The target is a TumE family toxin-antitoxin protein from Gammaproteobacteria: MNPDQGMENLLEMNGWIIQQERGYWVRLEAWRVEPSEHIPHGIRYNLTLHDHHNQRLMGFDNAHVPKAGRKRGYKGRIVEYDHQHTDMNCKGEPYCFESPAQLIEDFWTAVDDCLKKHGVIG

The starting binder is a 122-residue nanobody: QVQLQESGGGSVQPGGSLTLSCAASGYTSSDIIIGWFRQAPGKENEGVAAIRLSDGLITYADSVKGRFTISRDNAKDTVYLRMNSLKPEDTAIYYCASFTYSSIRRLGSIYWGQGTQVTVSS

Predicted complex (target, then binder):
Amino acid sequence: MNPDQGMENLLEMNGWIIQQERGYWVRLEAWRVEPSEHIPHGIRYNLTLHDHHNQRLMGFDNAHVPKAGRKRGYKGRIVEYDHQHTDMNCKGEPYCFESPAQLIEDFWTAVDDCLKKHGVIG
Amino acid sequence: QVQLQESGGGSVQPGGSLTLSCAASGYTSSDIIIGWFRQAPGKENEGVAAIRLSDGLITYADSVKGRFTISRDNAKDTVYLRMNSLKPEDTAIYYCASFTYSSIRRLGSIYWGQGTQVTVSS
Repeated sequence: MNPDQGMENLLEMNGWIIQQERGYWVRLEAWRVEPSEHIPHGIRYNLTLHDHHNQRLMGFDNAHVPKAGRKRGYKGRIVEYDHQHTDMNCKGEPYCFESPAQLIEDFWTAVDDCLKKHGVIG
Repeated sequence: QVQLQESGGGSVQPGGSLTLSCAASGYTSSDIIIGWFRQAPGKENEGVAAIRLSDGLITYADSVKGRFTISRDNAKDTVYLRMNSLKPEDTAIYYCASFTYSSIRRLGSIYWGQGTQVTVSS
């Protein structure tokens, strides 16, 4: 998949809510912003998993400045705002945004891991 | 390959009802999700309702919960959005969209219909 098509596909996922088992659910949010030093790929995103009480269990987003940590850039540029939350109490860890396809693969892998941890799937 | 065709749009007074139809064809998997989205002038695209065809699992946006009902006619490969108690803020172009669960996990394409206008005028 070429990078331009991946970006358009990611933007088209904005607004989808995807049910999981036992009332758990995923929300996908993505929109275009002006590329900047902090968001060189030009996409603001918020991808989250919630439990049946609507409590966020994990997510990937770039809406907030993460705490200190080494960052890997998009196509060799620094991506300061991309991070992930692996549980409810996580303050966020730096996430290396490589591509939209890699972001989505990493997100769904983390969703599957979280659902297994909570006994929702095997 | 996947083809979606909306119908049923029109103009109604506040408090009125409309039913939108989405004829879906060309999909090769029962693990398809069909959803309704809407876009009002100057606003971002908003997910309204979705149904997973394999098991009938349904999601609604909070703004339409209790007023809109999504359903499927298994015999006709058609998904409906019944809209009751319509308000002026429901005015938008409504789109039918679809993807497979496997394709969303790999950032695959989302298929969109042409859109149908719904106007709720005071």

The site combines a target strand carrying W16, I18 and Q19 with helical surfaces around E12, M13, W108 and D112. Numbering is sequential along each chain, with no antibody scheme, and residues belong to the binder unless labelled as the target's.

All structures and effects on binding here are computational predictions, not measurements. Each mutant is built from and compared with the reference, the best design so far, initially the starting nanobody.

## Mutant 1: R105Y

The R105Y complex is predicted to be far less tight than the reference complex. In CDR3, R105 lies against target W108 and forms a salt bridge with target D112. Tyrosine cannot supply that charge, which may be why the mutant has no reliable placement.

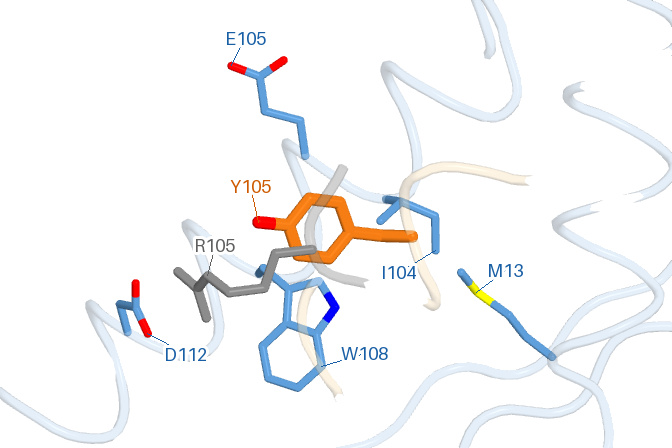
R105Y overlaid on the earlier pose near target M13, I104, E105, W108 and D112, with the old side chain gray, the new orange and the target's residues blue. Throughout, dashed lines are the polar contacts of just the one model drawn; a bond that most other predictions lack is treated as absent in the text.

## Mutant 2: I33K

Following I33K, the target is expected to be bound far worse. I33 in CDR1 only grazes target W16, yet the mutant's binding position is uncertain. A charge may be unwelcome beside this hydrophobic patch.

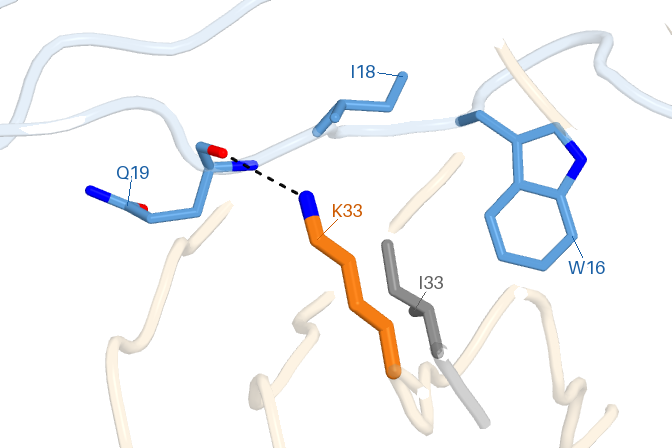
I33K with target W16, I18 and Q19.

## Mutant 3: Y101M/G108E

The Y101M/G108E form is predicted to grip more tightly and becomes the reference. M101 gives up tyrosine's hydrogen bond to target Q20, keeps target I18 and reaches target W108, which binder I104 now also meets. E108 remains peripheral. Better hydrophobic packing is plausible, but neither mutation is tested alone.

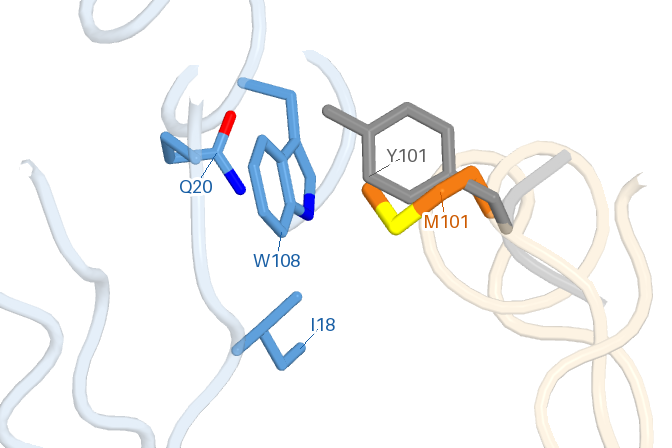
Y101M with target I18, Q20 and W108.

## Mutant 4: L107I

Consider L107I, which greatly hurts predicted binding. L107 nestles among target helix residues including G6, L10 and I104, its backbone hydrogen-bonded to target N9. Isoleucine loses only the target G6 contact, so the large penalty suggests that branching near the backbone fits poorly here.

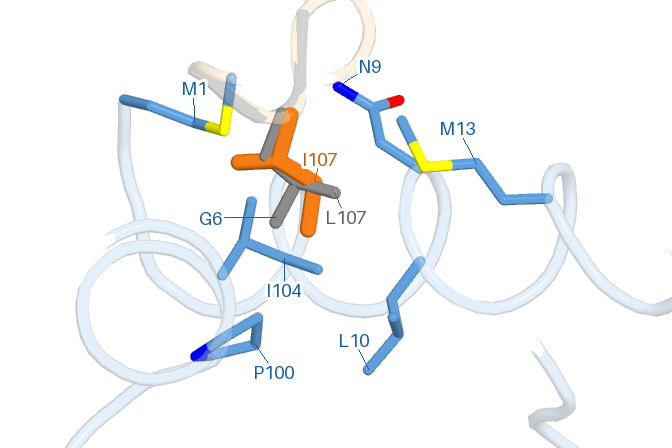
L107I with target M1, G6, N9, L10, M13, P100 and I104.

## Mutant 5: M101F/R106L

The M101F/R106L complex is modelled as less tight. F101 retains target W108 but loses target I18, while position 106 skims target M1 either way. The lost packing may matter, though R106L could contribute.

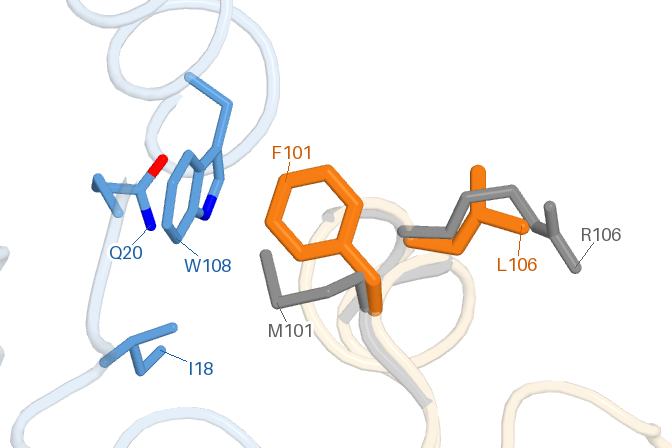
M101F/R106L with target I18, Q20 and W108.

## Mutant 6: R52H/M101V/R105I/E108K

After R52H/M101V/R105I/E108K, predicted binding is far worse, with no dependable pose. R52 in CDR2 and E108 touch the target only lightly in the reference. Likelier causes are removing the salt bridge to target D112 and shortening the side chain against target I18 and W108, but the effects cannot be separated.

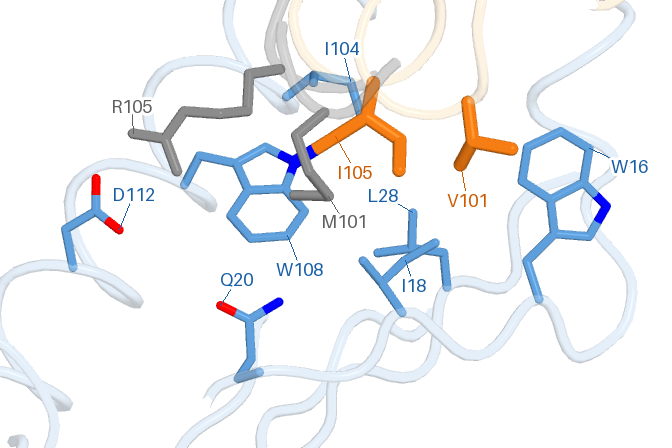
M101V/R105I with target W16, I18, Q20, L28, I104, W108 and D112.

## Mutant 7: I58L/F99I/I104E/E108D

The I58L/F99I/I104E/E108D form is computed to grip far less tightly and cannot be placed with confidence. I58 and E108 are marginal contacts, whereas F99 rests on target W16, and binder I104 on target M13, I18 and W108. Adding a charge to that nonpolar cluster is one suspect, and removing the aromatic ring is another.

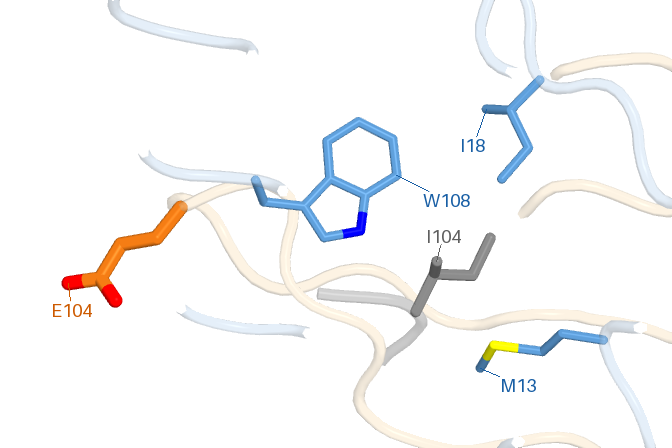
I104E overlaid on the earlier pose, with target M13, I18 and W108.

## Mutant 8: T100S

Take T100S, which leaves predicted binding about the same and is not kept. Neither threonine nor serine at this CDR3 position makes lasting contact with the target.

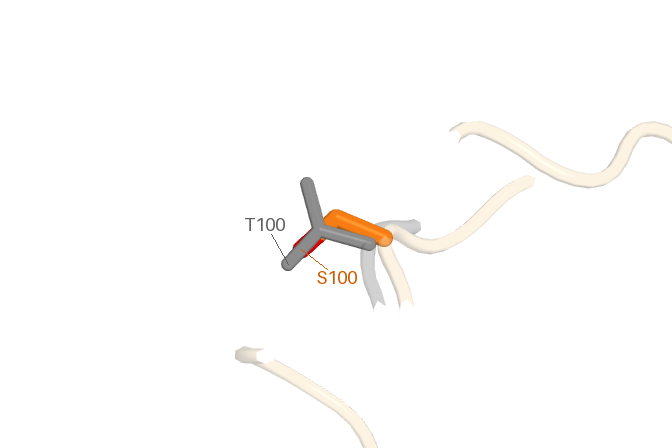
T100S, with no target residue close enough to draw.

## Mutant 9: I58T

The I58T complex is predicted to be about as tight as the reference, which stays. Either residue at this CDR2 position brushes target Q19. Framework E44 gains packing with target W31, and G47 a backbone hydrogen bond with target G15, without evident benefit.

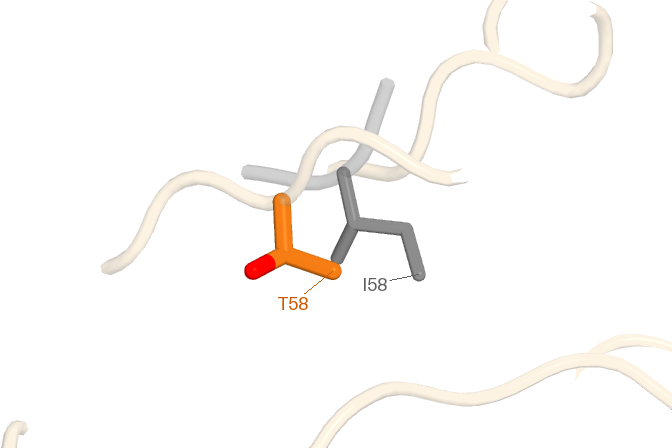
I58T, with no target residue near enough to show.

## Mutant 10: G35L

Following G35L, the target is expected to be bound about equally well, so glycine stays. Leucine turns a glancing CDR1 contact with target W16 into packing. I104 and I110 also gain contacts, but A50 loses target W16 and binder I104 loses target I18. The changes may cancel.

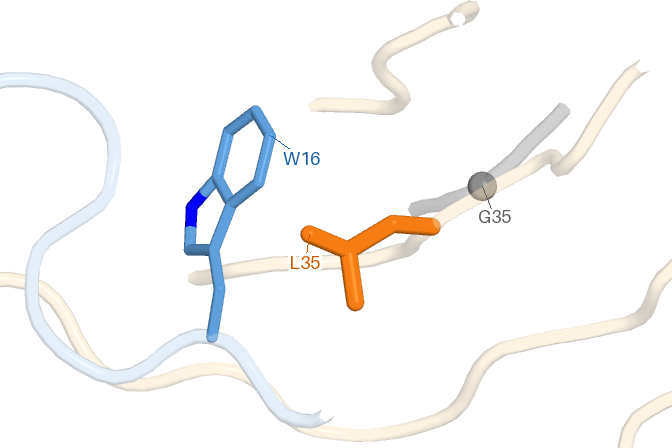
G35L with target W16.

## Mutant 11: G35S/R105N

The G35S/R105N form has a far weaker predicted grip. S35 makes no stable contact, and the short, neutral N105 scarcely reaches target I104 and W108. New contacts from F37, G47 and A50 apparently cannot compensate. The missing salt bridge is again a suspect, although G35S may share the blame.

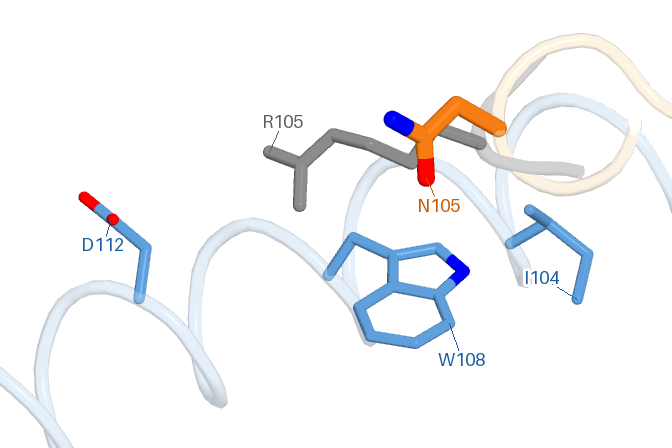
R105N with target I104, W108 and D112.

## Mutant 12: D55S

Let's talk about D55S. It helps predicted binding and joins the reference. This CDR2 position has no steady contact before or after, so the effect seems indirect. R52 gains a hydrogen bond to the target Q19 backbone, F37 meets target G15 and A97 meets target W16, while binder I104 leaves target W108.

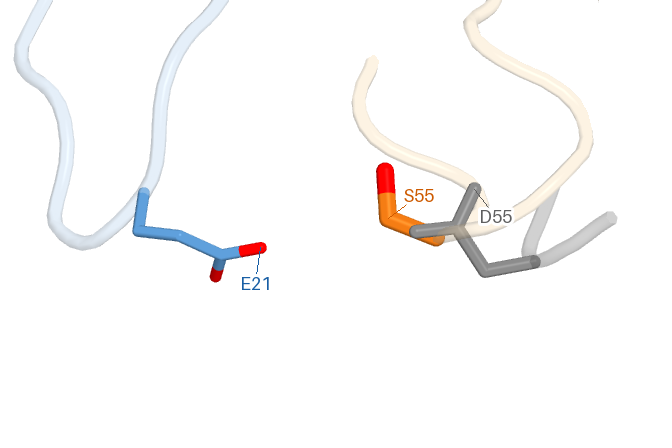
D55S with target E21.

## Mutant 13: T100S

On this reference, the T100S complex is predicted to be tighter, and the mutation is kept. Position 100 still lacks a steady partner, so contacts do not explain why a formerly neutral mutation helps alongside S55.

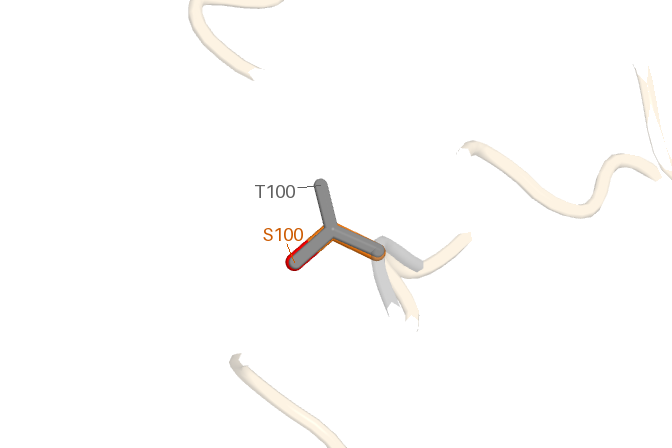
T100S, with no target residue within drawing range.

## Mutant 14: A97V

With A97V, the target is expected to be bound worse. Both residues touch target W16 from the base of CDR3. F37 gains target N14, but I33 loses target W16 and I110 loses target M13, suggesting that valine's bulk disturbs nearby packing.

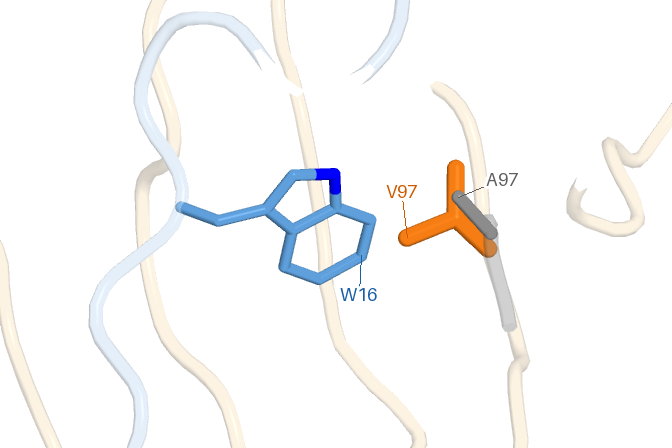
A97V with target W16.

## Mutant 15: F99Y

The F99Y form is modelled to grip far less tightly. The ring keeps target W16 but loses target I18, although binder I104 picks up target I18 and W108. The added hydroxyl finds no hydrogen bond on the target and may be costly to bury.

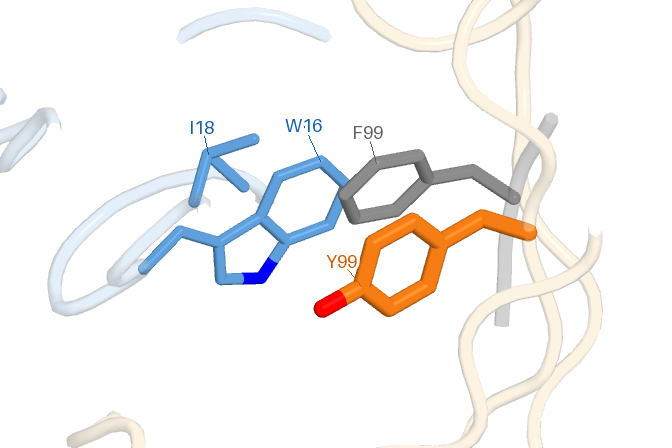
F99Y with target W16 and I18.

## Mutant 16: I33Y/F99Y/M101Y/I110G

Now consider I33Y/F99Y/M101Y/I110G. It improves predicted binding and becomes the reference. Y33 preserves packing against target W16 and I18 and adds a hydrogen bond to the target Q19 backbone. Y101 holds target I18 and W108 while regaining the bond to target Q20. G110 gives up packing against target E12, M13 and W16 but keeps its backbone bond to target E12.

Y99 now lies against those same residues and hydrogen-bonds to target E12. Removing the isoleucine may make room for the hydroxyl to find a partner, though no mutant isolates this. Elsewhere, E44 engages target W31 and R32, while T59 loses its bond to target Q19.

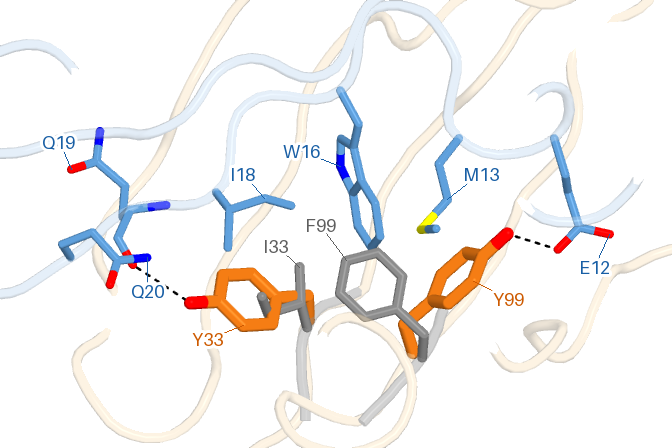
I33Y/F99Y with target E12, M13, W16, I18, Q19 and Q20.

## Mutant 17: Y33I/R52D/I58P/G110I

The Y33I/R52D/I58P/G110I complex is predicted to be far less tight. Positions 33, 52 and 58 disengage, removing the hydrogen bonds to the target Q19 backbone. I110 regains target M13 and W16 but loses its bond to target E12, and framework E44 and N45 also lose hydrogen bonds. The thinner polar network probably matters, but no single mutation can be blamed.

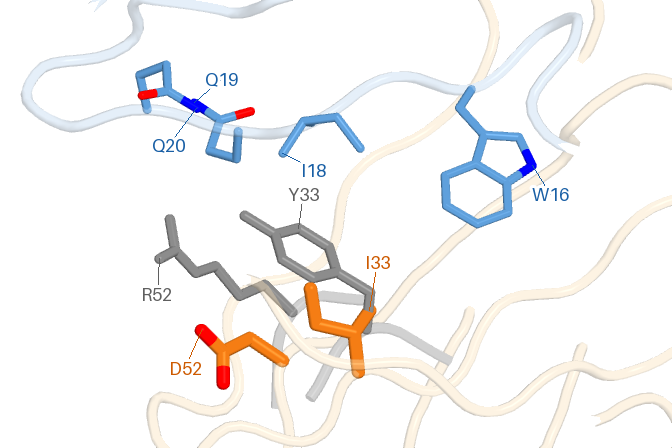
Y33I/R52D with target W16, I18, Q19 and Q20.

## What the target favors

The best design is mutant 16, which carries I33Y/D55S/F99Y/T100S/G108E/I110G, with position 101 back at its original tyrosine. It has a confidently modelled interface and is predicted to bind far better than the start.

Its sequence is: QVQLQESGGGSVQPGGSLTLSCAASGYTSSDIYIGWFRQAPGKENEGVAAIRLSSGLITYADSVKGRFTISRDNAKDTVYLRMNSLKPEDTAIYYCASYSYSSIRRLESGYWGQGTQVTVSS

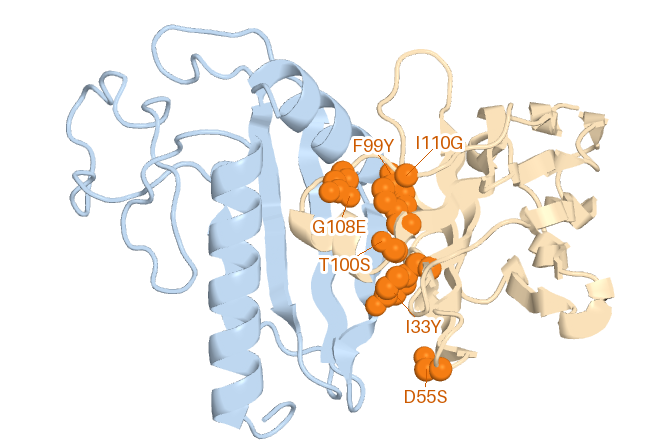
The final complex, with the target pale blue, the binder pale orange and side chains that differ from the start as orange spheres.

The predictions favor a CDR3 that spans the target's helices and strand. That means leucine at 107 among the helices, arginine at 105 against target W108 and D112, and probably a hydrophobic residue at 104. Around target W16 and I18, they favor nonpolar packing from positions 33, 99 and 101. Tyrosines do best there as a set, together with glycine at 110, adding hydrogen bonds to target Q19, E12 and Q20. CDR2 residues R52, L57 and T59 cover target Q19, while framework residues including F37, E44, N45 and W112 extend the interface. Serines at 55 and 100 appear to help indirectly.

The predictions argue against replacing R105, and against isoleucine at 107, lysine at 33, valine at 97 and F99Y on its own. As F99Y and T100S show, a mutation passed over in one background can deserve another try in a different one.